Tuning a nanobody against a thioesterase family protein

The starting design was a 115-residue nanobody directed at a thioesterase family protein from Atopococcus tabaci, and it had no settled position on that target. All the structures and binding effects described here were computed, and none was measured.

Target sequence: MTTTSTLTFTVKETETAQSVGSGGLPVLSTPHMIAYMEHTAWKAVENELDDVQTTVGTAVDIKHLTSTDVGKEVELTATLTASSEKTLTFHVEARADGRLIGEGTHQRAVITVDRFLESVK

Starting nanobody: QVQLVESGGGLVQAGGSLRLSCAASGFTFSKSIMYWYRQAPGKEREWVAAIYRSGSLIEYADSVKGRFTISRDNAKNTVYLQMNSLKPEDTAVYYCYVDRYGDYWGQGTQVTVSA

Predicted complex (target, then binder):
Amino acid sequence: MTTTSTLTFTVKETETAQSVGSGGLPVLSTPHMIAYMEHTAWKAVENELDDVQTTVGTAVDIKHLTSTDVGKEVELTATLTASSEKTLTFHVEARADGRLIGEGTHQRAVITVDRFLESVK
Amino acid sequence: QVQLVESGGGLVQAGGSLRLSCAASGFTFSKSIMYWYRQAPGKEREWVAAIYRSGSLIEYADSVKGRFTISRDNAKNTVYLQMNSLKPEDTAVYYCYVDRYGDYWGQGTQVTVSA
């Protein structure tokens, strides 16, 4: 069984390493490429969840392979590759101009929103 | 409010089959992820299977994969567990579970698999 989502993002100046403080260059930051990946995985299973549930990211194992300039479009694909009790594992890929710019695995946990938010108080 | 009532347990010989049912009420069943757990005597409760909202995303514990099939009927507010090729180590109380504003468990149904 394959659950897949593909979304496109345009790199913003606020998403650069310089802007988010993860480096000095005005190119897509690794943290924000990961944010694109998480968003895409989150949306891939949204329609399968209970209306009182969501997923939260619990692990990332990502390689950022090439730099991407502000204004470029990045295509994100998240594919569900494994799952277990309340845990979902995705393969995630980022591409710009057909070239792979990042890839890896991402894990998310299924949680009930109200109980989760109460537990962090 | 939330009620889960399991049925279909019993005594069966190894290699046999049973089908468990869990009738649900007090919540919007069609919008919920439904789970089966089991607890053998002296053991911790363990997860067996999950079926997501549409019924197309389904997961099994490794110990039951290929032998058990979870399904749901949203019109009847019922989740099922078809258990085939039963082994003595499948002997347990089987529980239906849902996580909606709290943990809700059924009373359980006993499955006993004799050698």

Residues are numbered sequentially along each chain, without an antibody numbering scheme. Every substitution was in the nanobody, and each mutant was built from and compared with the working design, meaning the best sequence up to that point.

The first mutant combined Y52->R and E59->S in CDR2 with D99->Y in CDR3, and its predicted interaction with the target was weaker than that of the starting design. Removing two carboxylates and adding an arginine made the loops considerably more positive, but neither sequence could be placed reliably, so no contact explained the loss.

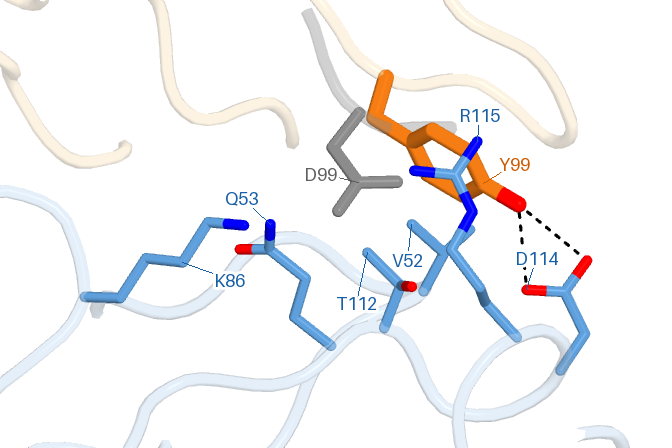
D99->Y near target V52, K86, T112, D114 and R115, with the old side chain gray, the new one orange and target residues blue. Each close-up shows one of several predicted models, with close polar atoms joined by dashes; the text counts only contacts that most of the models share.

With S54->V and S56->G, both in CDR2, affinity was expected to decrease. Two small hydroxyl side chains gave way to a branched hydrophobe and a flexible glycine. That may have changed the shape of the loop, though the binding mode remained undefined.

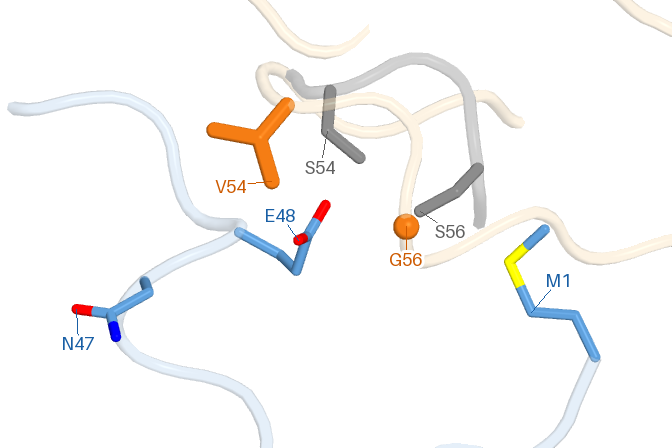
S54->V and S56->G, shown with target M1, N47 and E48.

In CDR1, S32->K with Y35->L hindered predicted binding. The pair added a long cationic side chain and exchanged a phenol for an aliphatic group, and the nanobody still found no definite site.

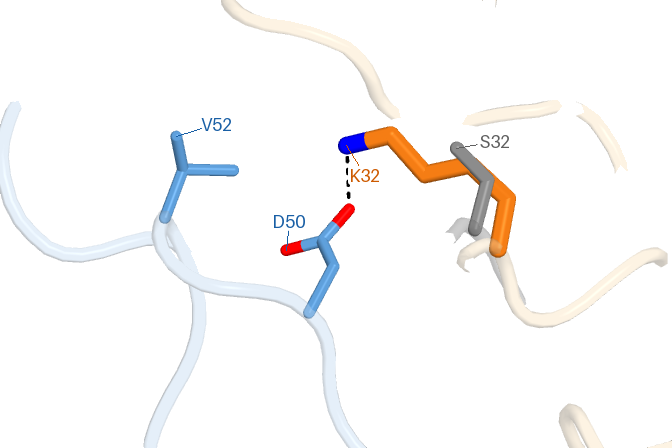
S32->K beside target D50 and V52.

Pairing S32->R in CDR1 with L57->H in CDR2 also weakened the modelled interaction, and the placement stayed uncertain. A basic residue at nanobody position 32 had now appeared in two poorer mutants, but here the change from leucine to a more polar imidazole could equally have been responsible.

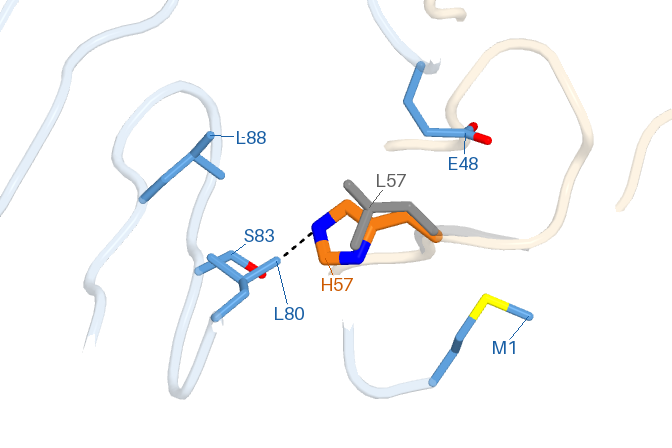
L57->H with target E48, L80, S83 and L88.

For Y52->N together with L57->F, the prediction was a drop in affinity. CDR2 lost an aromatic ring at one position and gained one at another, without settling against the target.

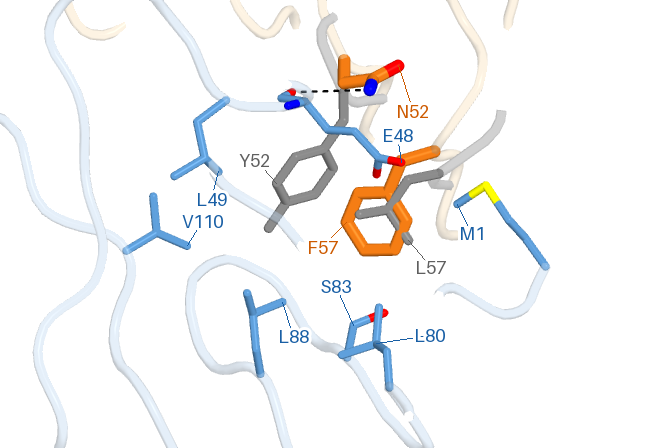
Y52->N and L57->F among target E48, L49, L80 and V110.

The same L57->F, this time with Y35->F, hurt computed binding as well. The CDR1 substitution removed only a hydroxyl, which made the shared, bulky F57 a tempting suspect. It was never tried alone, however, and there was no trustworthy complex to inspect.

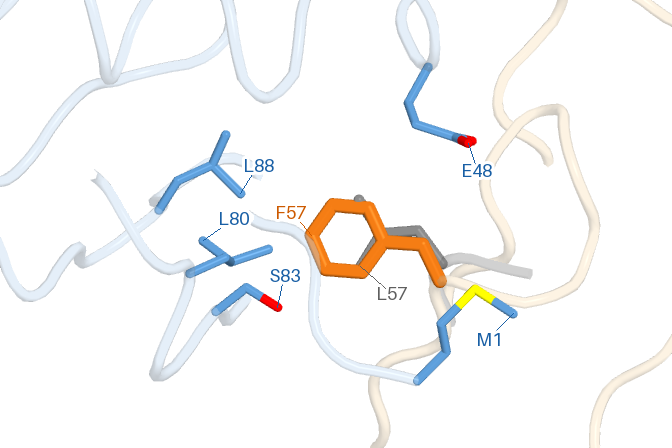
L57->F near target E48, L80, S83 and L88.

Y52->F and S56->F made the predicted interaction weaker. Each took a hydroxyl from CDR2 and left a phenyl ring, but the greasier loop gave the nanobody no clearer orientation.

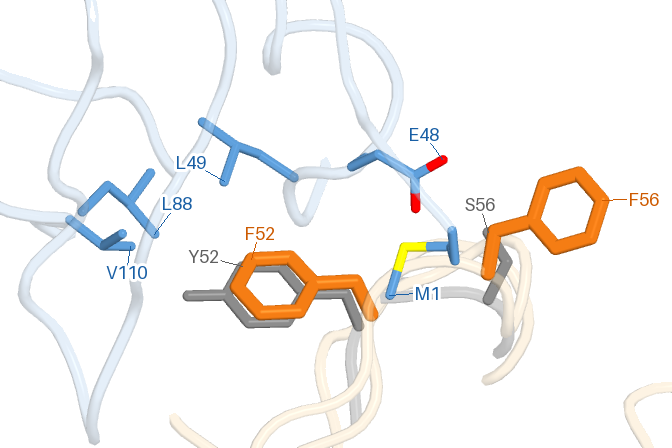
Y52->F and S56->F with target M1, E48, L49 and V110.

With R53->Y in CDR2 and Y101->W in CDR3, affinity was again expected to fall. The mutant gave up a positive charge and gained aromatic surface, and its position was too uncertain to interpret. The starting sequence remained the working design.

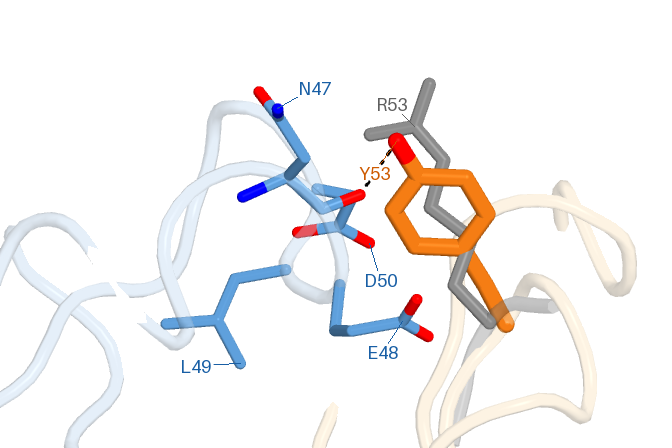
R53->Y alongside target N47, E48, L49 and D50.

L57->I and E59->D, both in CDR2, helped predicted binding, and both were carried forward. The nanobody now took up a well-defined position. Its I57 rested against target V45, E48 and L80, while its D59 lay against target S83 and hydrogen bonded to it. Isoleucine branches closer to the backbone than leucine, and aspartate keeps the charge of glutamate on a shorter arm, so the gain probably came from shape and reach. Their separate shares could not be assigned.

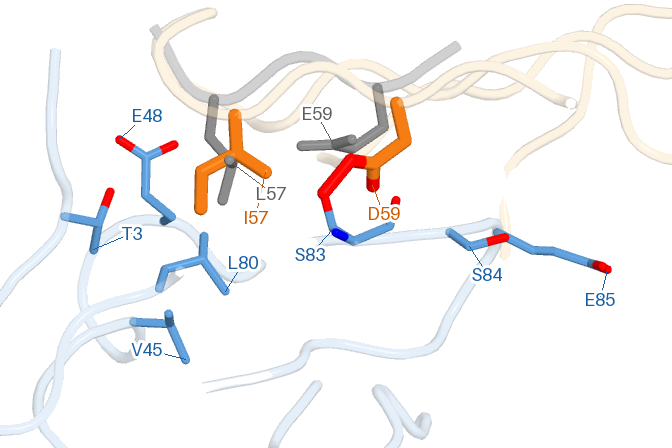
L57->I and E59->D with target V45, E48, L80 and S83.

Relative to this new working design, Y52->T with the reversions I57->L and D59->E made the modelled interaction far weaker. Nanobody Y52 had been lying across target E48, L49 and V110, a surface that threonine is probably too small to cover. The defined binding mode disappeared, although undoing the two previous substitutions might have been enough to cause that.

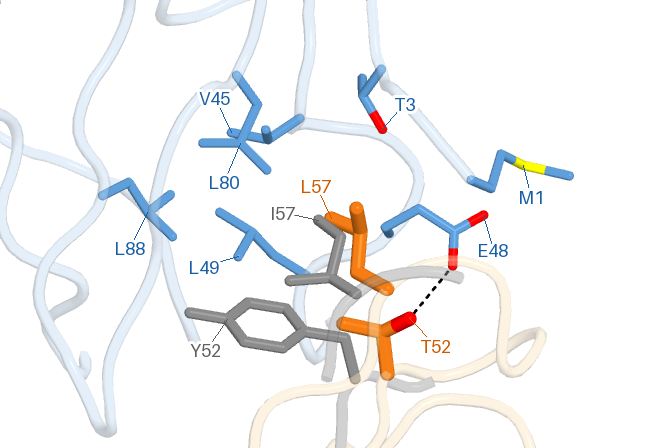
Y52->T and I57->L near target V45, E48, L49 and L80.

With Y52->N and S54->N, affinity was predicted to decrease sharply. Nanobody S54 had hydrogen bonded to target E48 through both its backbone and its hydroxyl, close to where the tyrosine packed. The mutant could no longer be placed even though it retained I57 and D59, which suggested that those residues needed support from the rest of CDR2.

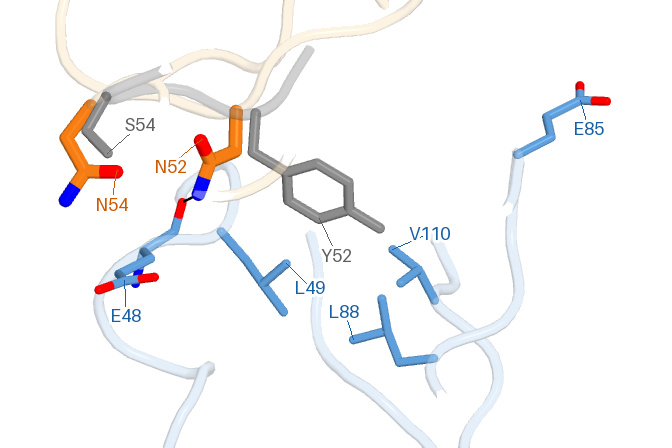
Y52->N and S54->N with target E48, L49 and V110.

D59->T in CDR2 with R100->Y in CDR3 was roughly neutral for predicted binding, and the working design was left unchanged. Nanobody T59 still touched target S83 but lost the hydrogen bond. Nanobody R100 had formed salt bridges with target D50 and D51 and leaned on D50 and V52, whereas the tyrosine found no lasting partner. Nanobody D99 also lost its links to target Q53 and K86. The contacts did not explain why so much could go at so little cost.

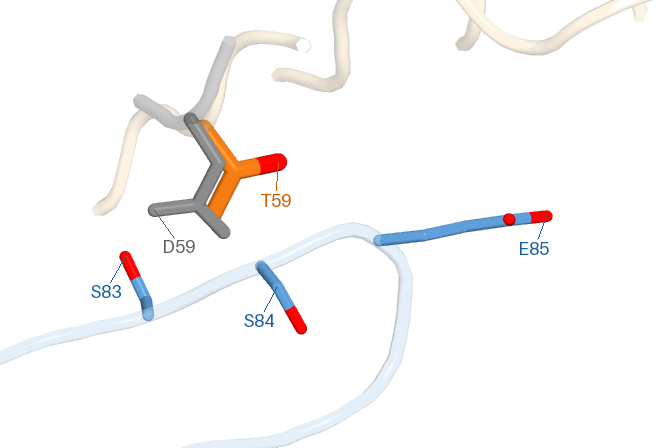
D59->T beside target S83, S84 and E85.

I33->T, R53->K and D99->Y, one in each CDR, made the predicted interaction far stronger, and this mutant became the working design. Nanobody I33 had only grazed the target, but T33 hydrogen bonded to target Q53 and, through its backbone, to target D50. Nanobody K53 kept the arginine's contact with target E48 and its bond to the L49 backbone, and added bonds to the target's N47 backbone and, from its own main chain, to E48. The backbones of nanobody G55 and S56 also engaged target E48, so that CDR2 now cradled the glutamate in hydrogen bonds.

In CDR3, D99 had made salt bridges with target K86 and R115 and hydrogen bonds with Q53 and T112. The tyrosine instead lay against target V52, T112, D114 and R115 and hydrogen bonded to D114, a mixed surface that plausibly suits a ring with a polar tip. Elsewhere, nanobody Y35 traded its contact with target K86 for a bond to target Q53, while nanobody S32 and Y37 lost their bonds to target D50 and E85, respectively. No substitution could take the credit alone, and D99->Y had already appeared in a poorer mutant.

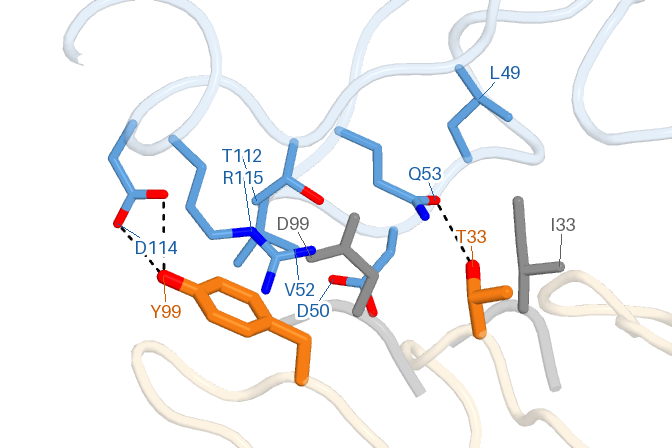
I33->T and D99->Y with target D50, V52, Q53, T112, D114 and R115.

With S32->E, S54->K and S56->L, affinity was expected to fall steeply. Nanobody S32 had just brushed target D50, and the glutamate put a negative charge close to both D50 and D51. In CDR2, K54 and L56 kept their backbone bonds to target E48 and packed against it, but the serine hydroxyl bonds were gone. Nanobody K53 lost some of its hydrogen bonds, and R100 lost its salt bridge to target D50. New bonds from nanobody T33, I57 and Y97 did not compensate. Charge repulsion and a looser hold on target E48 were both likely contributors.

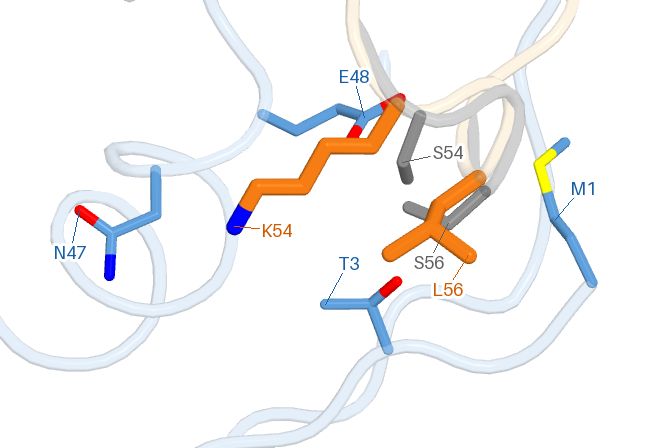
S54->K and S56->L near target M1, T3, N47 and E48.

S32->G, S56->V and R100->W severely hindered modelled binding, and the complex lost its defined arrangement. Valine had no hydroxyl to offer target E48, and tryptophan could not replace the arginine's salt bridges to target D50 and D51. Since an earlier working design had tolerated a mutant lacking that arginine, the damage could not simply be laid on nanobody position 100.

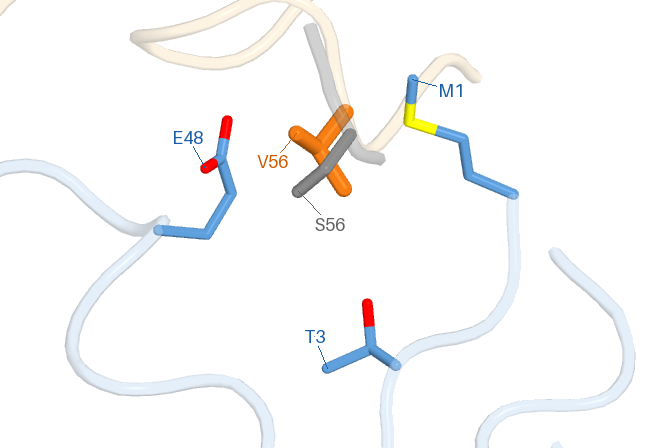
S56->V with target M1, T3 and E48.

Compared with the working design, S32->A, R100->K and D103->M made the computed interaction weaker. The alanine, like the serine, only skimmed target D50. In CDR3, K100 kept the salt bridge to target D50 but not the one to D51, perhaps because an ammonium group cannot span neighbouring carboxylates as a guanidinium can. Nanobody M103 scarcely reached target R115, with which the aspartate had formed a salt bridge, and Y99 slipped off target V52. Poorer charge pairing was a reasonable explanation.

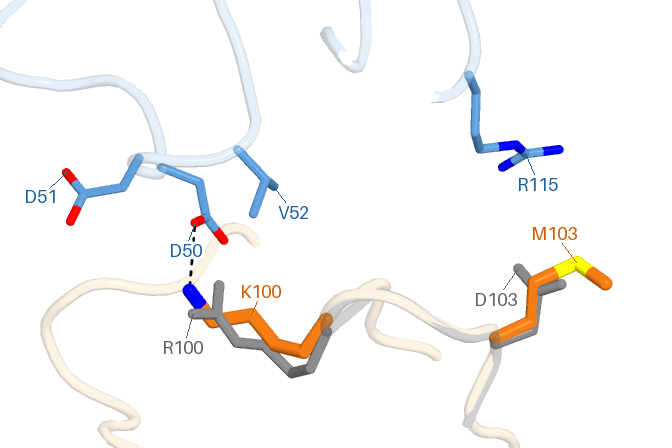
R100->K and D103->M with target D50, D51, V52 and R115.

For Y52->F with Y99->A, a large decrease in affinity was predicted, and the nanobody no longer held a reliable position. Alanine removed the ring that had covered target V52, T112, D114 and R115, while phenylalanine took only the hydroxyl from the residue facing target E48, L49 and V110. The truncation was chemically the more drastic change, but either could have mattered.

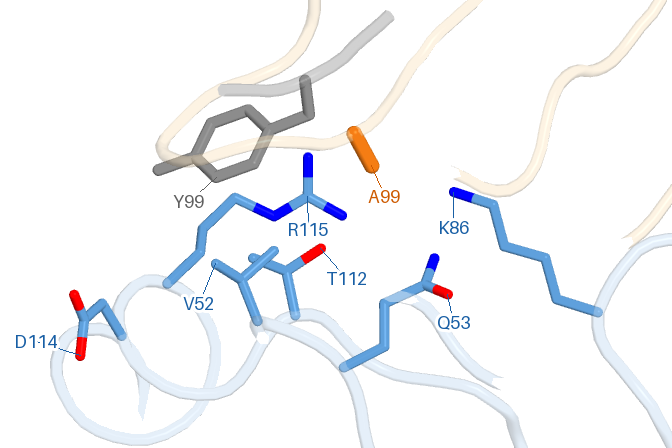
Y99->A near target V52, T112, D114 and R115.

Y35->T in CDR1 with I58->T in CDR2 helped predicted binding, and both entered the working design. Nanobody T35 gave up the tyrosine's hydrogen bond to target Q53 and made no persistent contact of its own. Nanobody T58 bonded through its backbone to target S83, which the isoleucine had hardly reached. Nanobody T33 now packed against target Q53, and the framework joined in, with W47 resting on target K86 and Y60 forming a main-chain hydrogen bond with target E85. Because the new contacts involved neither new side chain, the smaller residues may have worked indirectly, letting the nanobody settle closer to this edge of the target.

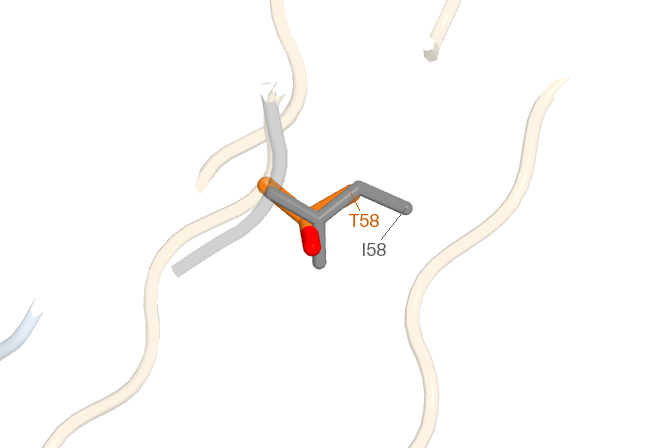
I58->T, with no target residue near enough to be drawn.

Y52->F with R100->Y made the predicted interaction much weaker and was not kept. Nanobody F52 still lay on target L49 and V110 but no longer on E48, and nanobody K53 and S54 lost their backbone bonds to that glutamate. As before, Y100 found nothing to replace the salt bridges to target D50 and D51. R100->Y had been part of a neutral mutant earlier, which hinted that the Y52 hydroxyl helped organize CDR2, though the arginine might also have become more important as the interface changed.

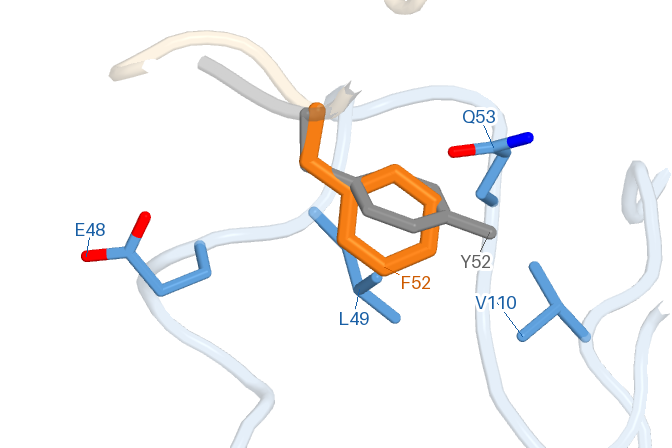
Y52->F with target E48, L49, Q53 and V110.

The best design overall therefore carried I33->T, Y35->T, R53->K, L57->I, I58->T, E59->D and D99->Y. It was predicted to bind far better than the starting nanobody, through a well-defined interface.

Final nanobody: QVQLVESGGGLVQAGGSLRLSCAASGFTFSKSTMTWYRQAPGKEREWVAAIYKSGSITDYADSVKGRFTISRDNAKNTVYLQMNSLKPEDTAVYYCYVYRYGDYWGQGTQVTVSA

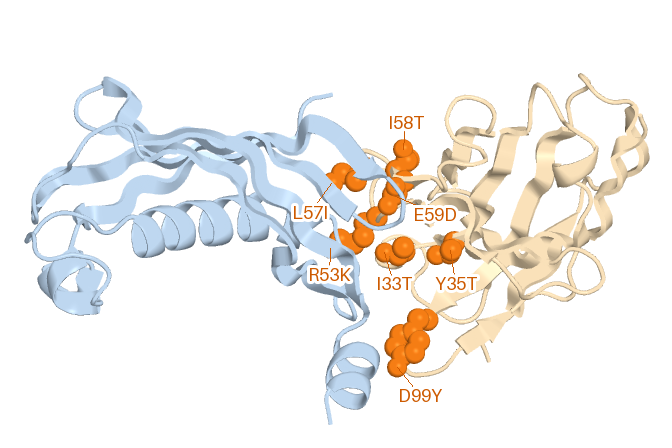
The whole final complex, with the target pale blue, the nanobody pale orange and the side chains that differ from the start as orange spheres.

What the predictions favored most clearly was a CDR2 fitted around target E48. In the nanobody, that meant a tyrosine at 52 covering target E48, L49 and V110, a lysine at 53 reaching the target backbone, and small residues at 54 to 56 offering main-chain and serine hydrogen bonds to the glutamate. Beside them, the preferred design had a beta-branched hydrophobe, I57, against target V45 and L80. Short polar T58 and D59 met the target stretch from S83 to K86, supported by framework W47, Y60, D62 and K65, although D62 sat close to the like charge of target E85.

In the other loops, the predictions favored a small polar T33 facing target D50 and Q53, a compact residue at nanobody position 35, and a tyrosine at 99 over target V52, T112, D114 and R115, with nanobody Y101 also resting on target V52. Complementary charges completed the interface, with nanobody R100 paired to target D50 and D51, and nanobody D103 to target R115.

The predictions went against mutants that replaced nanobody Y52, even with phenylalanine, enlarged S54 or S56, truncated Y99, brought an acid close to target D50 and D51, or weakened the CDR3 salt bridges once Y99 was in place. Since every mutant changed several residues, these preferences are best supported in the combinations in which they appeared.